# A nanobody against an AraC/XylS-type helix-turn-helix protein

The target is an HTH AraC/XylS-type domain-containing protein from Alphaproteobacteria, or possibly one domain of it.

Target sequence: MRRVLAYIEEHLADDIAVADLANVACLSIFHFTRAFAATMGVPPHRYVSQRRLENAKAMIAAGRASLSEIALDCQFSSQSSFTRAFRRAVGMTPAEYRETLR

Starting nanobody (VHH): QVQLVESGGGLVQPGGSLRLSCAASGSISSISLMGWYRQAPGEQRESVASMTSSGITDYADSVKGRFTISRDNAKNTVALQMNSLKPEDTAVYYCHAIIQDGLLFDEYWGQGTQVTVSS

Structure prediction before any mutation:
């Protein structure tokens, strides 16, 4: 799992296919998914999203980029798509989250 | 907002065949993975078959050679052809999808369709 976690950290800003992670682990997709969940407590796709979400939160907290710039950095097609995904994951919009930090 | 709707379940005799279908609808950016899980009464939900967007498949050992997963990317559908069915294949079958929007993944489940293999 250490090699898989290093691969994820190196590619947080890039596409990550579950098949690529399984290949790094030398396992089939189902075996990799079960082994990853047993070790990490969450499925691989959820772990990747959690790491990427923490990066988005850090960018909001830093206050240097607009929400539309952050959405682009997180490869969303629009700020509204980013807002929807962020709200689903965090329970509030990026703008609301930013207000909590003031 | 993605919905997964299964169809094709039913009652079949041992040795028979069924074809399950699942259609994904709603705000679909990119489907990373689609597949099928099943759960028999009193059992944990288990993986059955999956297919990535690039066409890489995986199957549970118990169904290899009997089940075939296929995908229609244009219609965002996945199908499971189940041949040589056995009583132990009796379960509720759930469609499963991992959908990517930007760098984030979301996981969706269908409501399930009953498959019963009995004489």
């Amino acid at each position: 799992m250490r090699r898989v976690l290093a691969y994820i950290e190196e590619h947080l800003a890039d596409d990550i296919a579950v098949a690529d992670l399984a290949n790094v682990a030398c396992l089939s997709i189902f075996h990799f998914t079960r082994a990853f969940a047993a070790t990490m407590g969450v499925p691989p796709h959820r772990y990747v999203s959690q790491r990427r979400l923490e990066n988005a939160k850090a960018m909001i907290a830093a206050g240097r980029a607009s929400l539309s710039e952050i959405a682009l950095d997180c490869q969303f097609s629009s700020q509204s798509s980013f807002t929807r995904a962020f709200r689903r994951a965090v329970g509030m919009t990026p703008a609301e989250y930013r207000e909590t930090l003031r | 907002q993605v919905q997964l709707v299964e169809s094709g379940g039913g009652l079949v005799q041992p040795g028979g065949s069924l074809r399950l279908s699942c259609a994904a609808s709603g705000s679909i950016s990119s489907i990373s993975l689609m597949g099928w899980y099943r759960q028999a009464p009193g059992e944990q939900r288990e993986s059955v078959a999956s297919m990535t967007s690039s066409g890489i498949t995986d199957y549970a050992d118990s169904v290899k050679g009997r089940f075939t997963i296929s995908r229609d990317n244009a219609k965002n559908t996945v199908a499971l052809q189940m041949n040589s069915l056995k009583p132990e294949d009796t379960a509720v079958y759930y469609c499963h999808a991992i959908i990517q929007d930007g760098l984030l993944f979301d996981e969706y489940w269908g409501q399930g369709t009953q498959v019963t293999v009995s004489s």

Residues are numbered sequentially along each chain, not by an antibody scheme. All statements about structure and binding here come from computation rather than measurement.

The site is largely helical. At one end, target Ser28, Ile29 and Phe30 meet the binder's CDR2 and adjoining framework. CDR3 covers a second surface, which includes target His45, Val48, Ser49 and Arg52, the loop from Cys74 to Phe76, and Ala85 and Arg88.

## CDR3 side chains and the edge of CDR2

The first variant, L104D in CDR3, is strongly disfavored by the calculation. Binder Leu104 rests against target Ser49, Phe76 and Ala85, whereas the aspartate variant cannot be placed reliably on the target. A likely reason is the cost of stripping water from a carboxylate on a mostly nonpolar surface. The starting design remains the current lead.

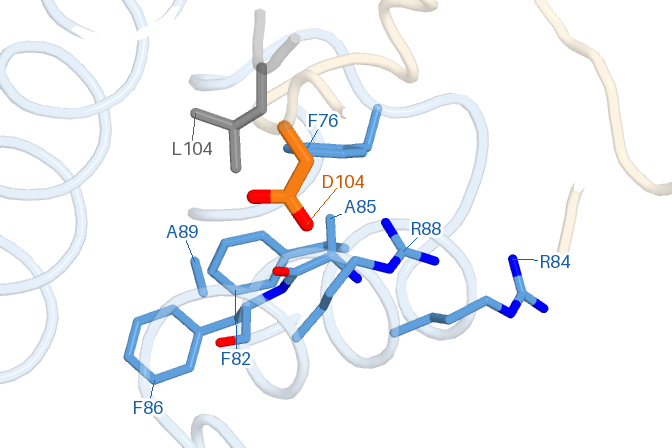
L104D laid onto the earlier design's pose near target Phe76, Ala85 and Arg88, with the old side chain gray, the new one orange and target residues blue. Dashes in these pictures mark polar contacts in a single prediction; the text follows the consensus of the predictions, so the two can differ.

With I98T, also in CDR3, predicted affinity is lower. The isoleucine lies against target His45, but no dependable binding mode emerges with threonine. Both side chains are β-branched, so the loss of hydrocarbon surface or the added hydroxyl is the probable difficulty.

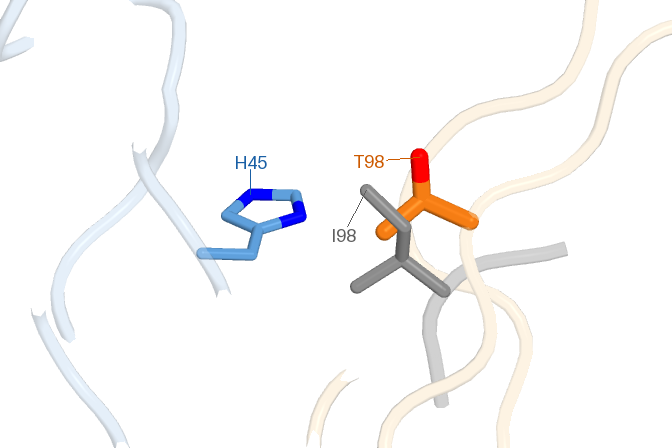
I98T beside target His45.

Y59L in CDR2 leaves predicted affinity about the same and is not adopted. Tyrosine and leucine each only graze target Phe30. A hydrogen bond appears elsewhere, between binder Gln100 and target Asp15, without evident net benefit.

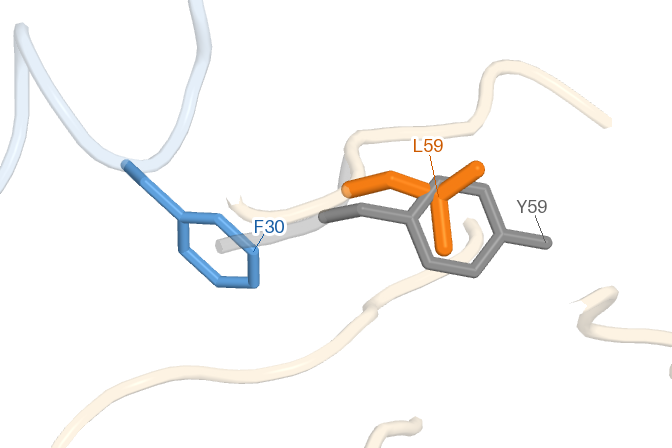
Y59L and target Phe30.

The calculation disfavors L104A. Alanine keeps the position nonpolar but removes most of the side chain that meets target Ser49, Phe76 and Ala85, and the binder's placement becomes uncertain. Taken with L104D, this suggests that the position needs hydrophobic bulk and that avoiding charge is not enough.

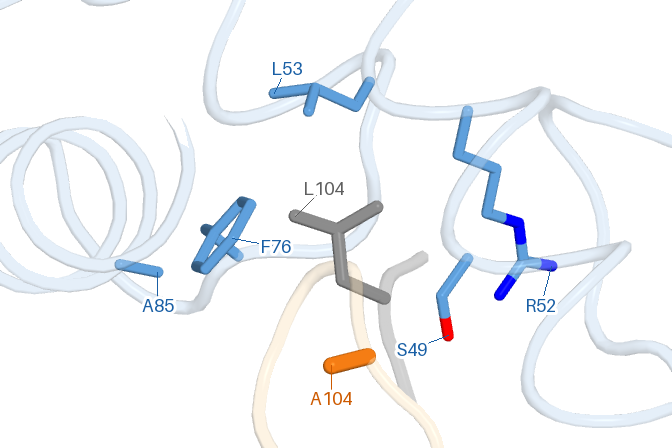
L104A among target Ser49, Leu53, Phe76 and Ala85.

D106Q, further along CDR3, lowers predicted affinity. Binder Asp106 forms a salt bridge with target Arg88, while the glutamine variant has no well-defined bound arrangement. A neutral amide presumably gives up the charge attraction and supplies too little in return.

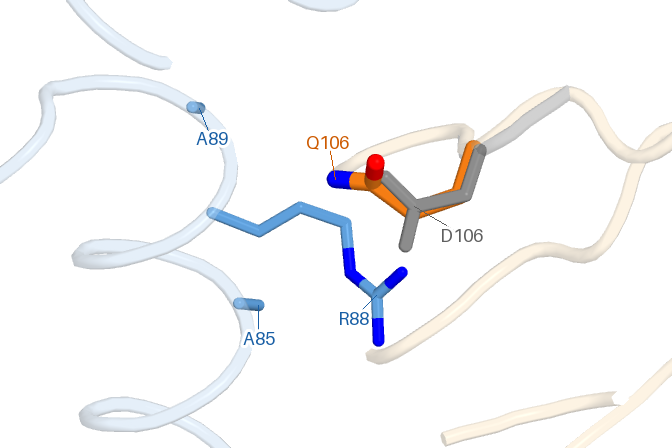
D106Q near target Ala85, Arg88 and Ala89.

## Around target Phe30 and His45

S50G in CDR2 is favored by the calculation and becomes the current lead. The serine sits against target Phe30, which glycine hardly reaches, and no new contact accounts for the gain. Removing the side chain may relieve crowding or avoid burying a hydroxyl beside the aromatic ring.

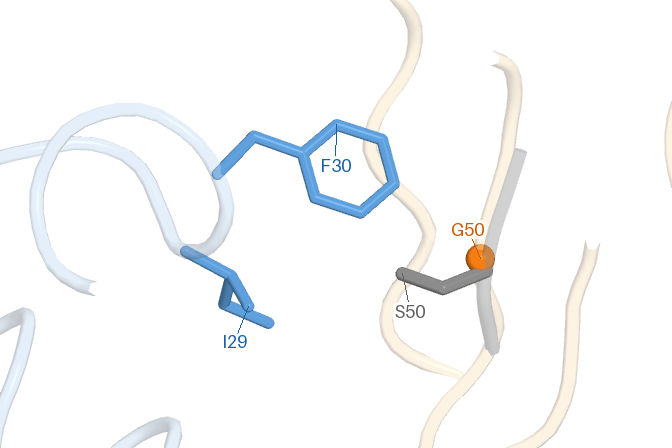
S50G beside target Ile29 and Phe30.

On this background, F105I in CDR3 gives lower predicted affinity. Isoleucine retains the phenylalanine's contacts with target His45 and Val48 and its backbone hydrogen bond to Ser49. The change appears instead at binder Leu103, which trades target Ala13 for Phe76, Phe82 and Phe86 and loses its backbone hydrogen bonds to Arg52 and Cys74. The ring of binder Phe105, which is kept, may therefore help position the neighboring main chain.

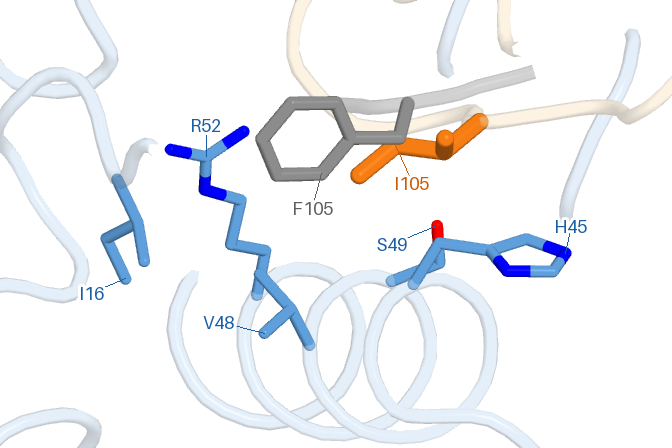
F105I with target His45, Val48, Ser49 and Arg52.

The calculation is indifferent to T52V in CDR2. Threonine lies at the margin of target Ala19 and Ile29, and the similarly shaped valine makes firmer contact with Ile29. Exchanging a hydroxyl for a methyl group seems to matter little here, and the lead keeps threonine.

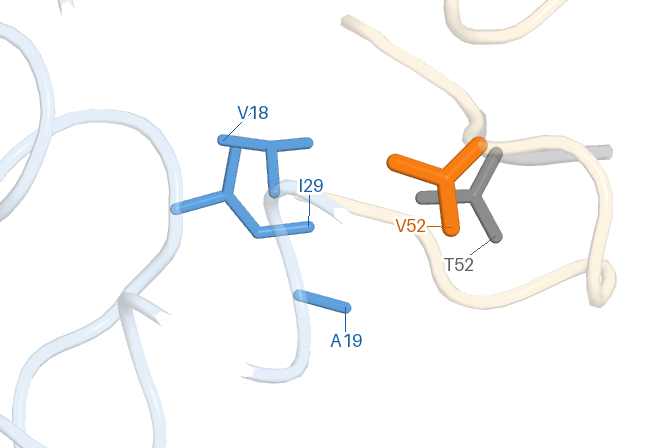
T52V near target Val18, Ala19 and Ile29.

Predicted affinity falls with I98V in CDR3. Valine touches target His45 as isoleucine does, so the contact partners alone do not explain the result. Since valine and threonine are both shorter than isoleucine and both fare worse, reach toward the histidine ring probably matters, whatever the polarity.

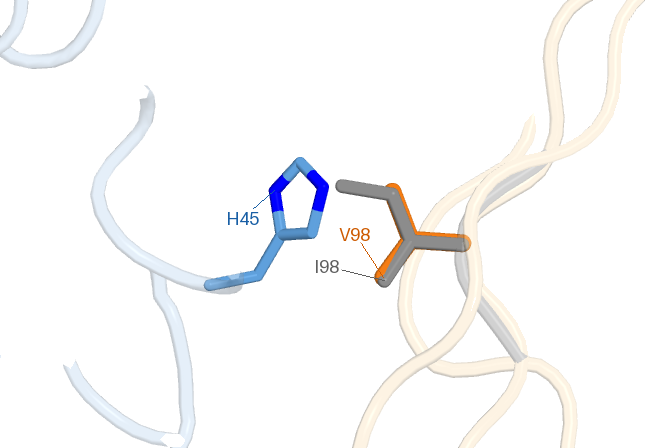
I98V beside target His45.

## CDR3 along target Cys74 and Arg88

L103G is strongly favored by the calculation, making S50G+L103G the current lead. The leucine's side-chain contacts with target Ala13, Arg52, Cys74 and Gln75 disappear, yet the binder backbone still hydrogen-bonds to Arg52 and to the main chain of Cys74. The useful part of this residue thus appears to be its backbone. Glycine tolerates conformations that other residues do not, and may let those bonds form with less strain or crowding.

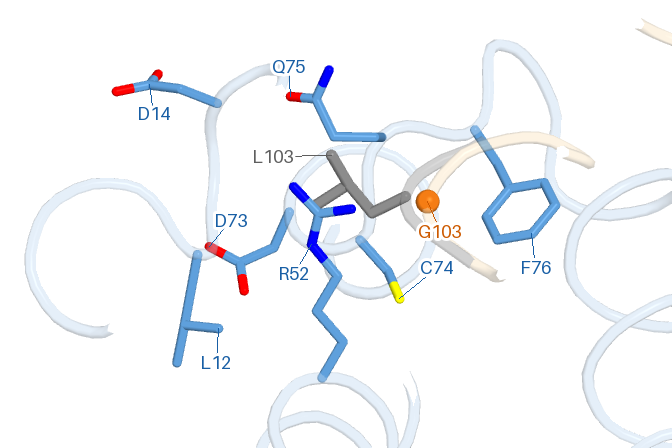
L103G with target Arg52, Cys74, Gln75 and Phe76.

Adding D106W raises predicted affinity, and the current lead becomes S50G+L103G+D106W. In place of the aspartate's salt bridge to target Arg88, tryptophan lies against Arg88 and Ala89. Binder Asp101 also loses a salt bridge to that arginine, while binder Tyr108 gains a hydrogen bond to it. A broad indole ring suits the long chain and flat cationic head of arginine, so it plausibly repays the lost charge pairing in a way that glutamine cannot.

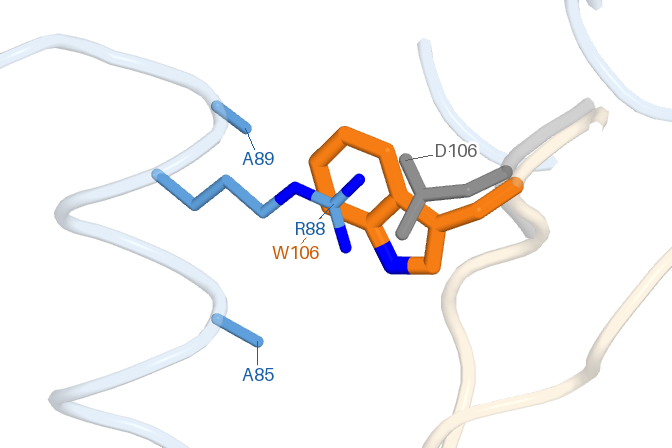
D106W near target Ala85, Arg88 and Ala89.

Y108M, at the end of CDR3, is disfavored. The tyrosine's hydrogen bond to target Arg88 is lost, and methionine finds no lasting partner on the target. This supports the idea that the bond contributes to recognition, and binder Tyr108 stays.

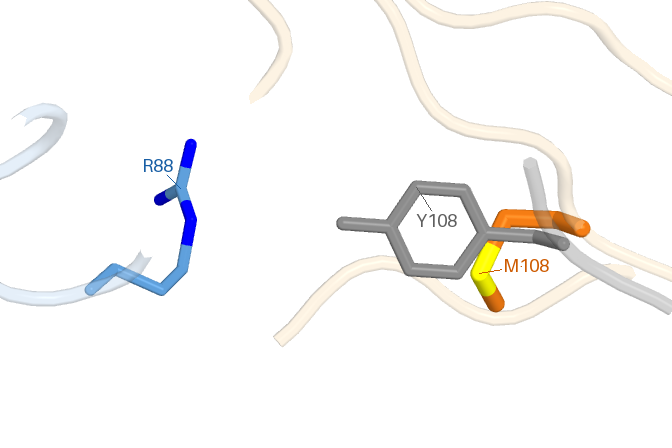
Y108M and target Arg88.

## CDR2 at target Ser28

For D58F, predicted affinity is lower than for the current lead. Binder Asp58 hydrogen-bonds to target Ser28 and to the backbone of Ile29 and Phe30, near the start of a helix, where free amide groups commonly welcome a carboxylate. Phenylalanine preserves the packing against Ile29 and Phe30 but none of these bonds. Elsewhere, binder Ser32 gains a hydrogen bond to target His45, and binder Ile56 and Ala60 meet target Ile29 and Phe30, respectively. These additions apparently cannot replace the polar anchor.

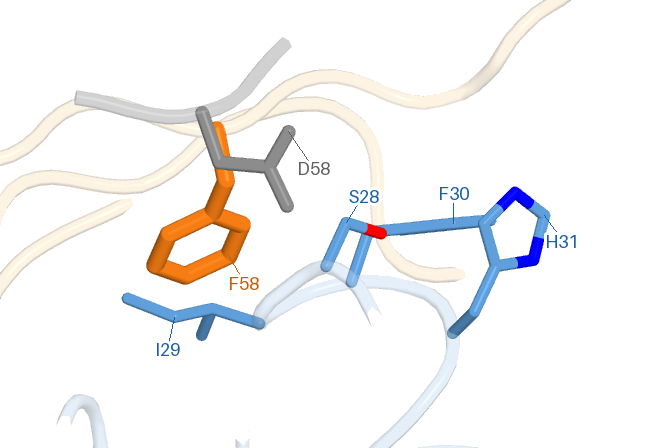
D58F with target Ser28, Ile29, Phe30 and His31.

## The CDR3 turn beside target Phe76

G102L gives much lower predicted affinity. Binder Gly102 only brushes target Cys74, Gln75 and Phe76, whereas leucine makes definite contact with Phe76, Ser81 and Ala85. However, the main-chain hydrogen bond between binder Gly103 and target Cys74 is lost. The added side chain seems to win its contacts by disturbing the path of the loop.

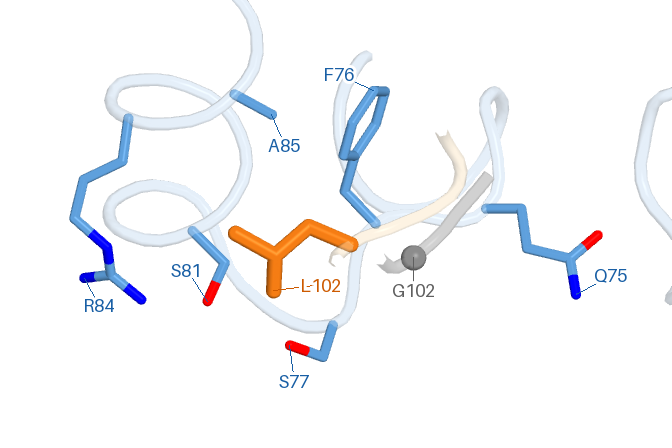
G102L near target Phe76, Ser81 and Ala85.

The calculation strongly disfavors D101G. In the current lead the aspartate has only marginal contact with target Phe76 and Ala85, and glycine retains just the latter. Binder Trp106 gains contact with target Ala85, but binder Gly103 again loses its bond to target Cys74. The aspartate may help shape the turn, which could become too flexible with three consecutive glycines.

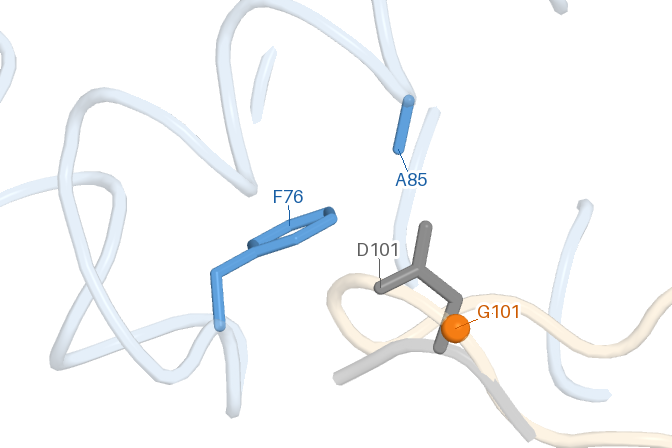
D101G beside target Phe76 and Ala85.

L104I makes no appreciable difference to predicted affinity, so leucine is retained. In the current lead it touches target Ser49, Leu53, Phe76 and Ala85, and isoleucine keeps all but Ala85. Set beside the aspartate and alanine variants, made on the starting design, this suggests that hydrophobic volume matters more than the position of the branch.

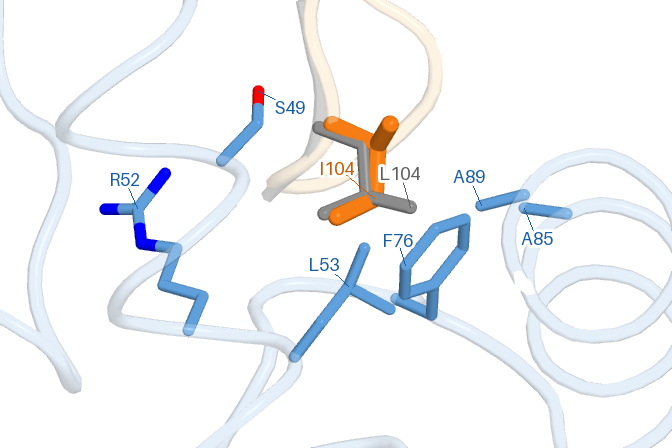
L104I among target Ser49, Leu53, Phe76 and Ala85.

With G102R, predicted affinity drops sharply. Where glycine makes little contact, arginine lies against target Phe76 and Ser81 and hydrogen-bonds to Ser77, but it also brings positive charge close to target Arg84. Binder Gly103 once more loses its bond to target Cys74. Repulsion may contribute, but because neutral leucine also fares much worse, the simpler inference is that this turn cannot accommodate a bulky side chain.

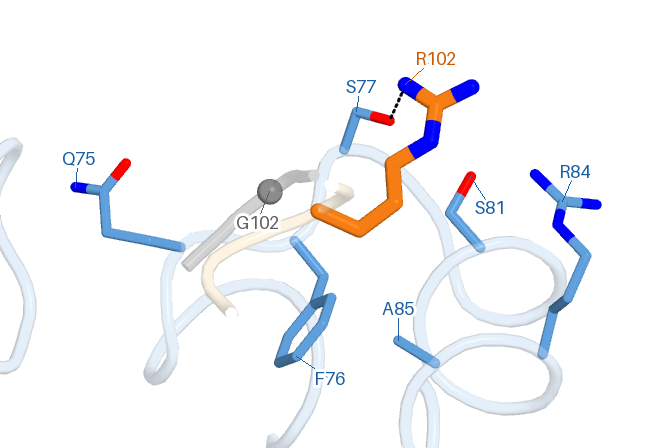
G102R near target Phe76, Ser77, Ser81 and Arg84.

## The interface as a whole

The best design overall is S50G+L103G+D106W. Its predicted affinity is much higher than that of the starting nanobody, and its interface is modelled with confidence.

Final sequence: QVQLVESGGGLVQPGGSLRLSCAASGSISSISLMGWYRQAPGEQRESVAGMTSSGITDYADSVKGRFTISRDNAKNTVALQMNSLKPEDTAVYYCHAIIQDGGLFWEYWGQGTQVTVSS

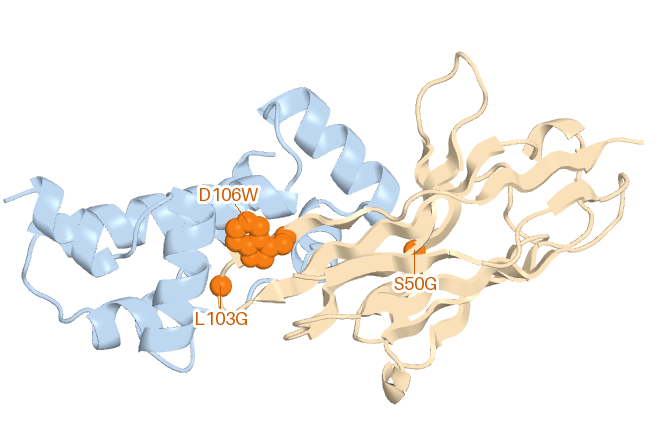
The final complex, with the target pale blue, the binder pale orange and the side chains that differ from the start shown as orange spheres.

At the target's Ser28 to Phe30 patch, the predictions favor a hydrogen-bonding aspartate at binder position 58 and glycine at 50, with framework Ser47 lying against target Phe30. The substitutions tried at binder positions 52 and 59 make little difference.

In CDR3, they favor isoleucine at 98 against target His45, an aromatic ring at 105 against His45 and Val48, and leucine or isoleucine at 104 against Ser49, Leu53 and Phe76. Target Arg88 is best served by binder Trp106 together with a hydrogen bond from Tyr108. Binder Gln100 also bonds to target Asp15 in the final model, though its contribution is untested. The preferred turn is Asp101, Gly102 and Gly103, which presents the backbone of position 103 to target Arg52 and Cys74.

The predictions argue against shorter side chains at binder positions 98 and 104, an acid at 104, bulk at 102, glycine at 101, glutamine at 106, and removal of the hydrogen-bonding groups at 58 and 108. Above all, they favor preserving the main-chain bond to target Cys74: every variant seen to lose it has lower predicted affinity, even when it gains contacts elsewhere.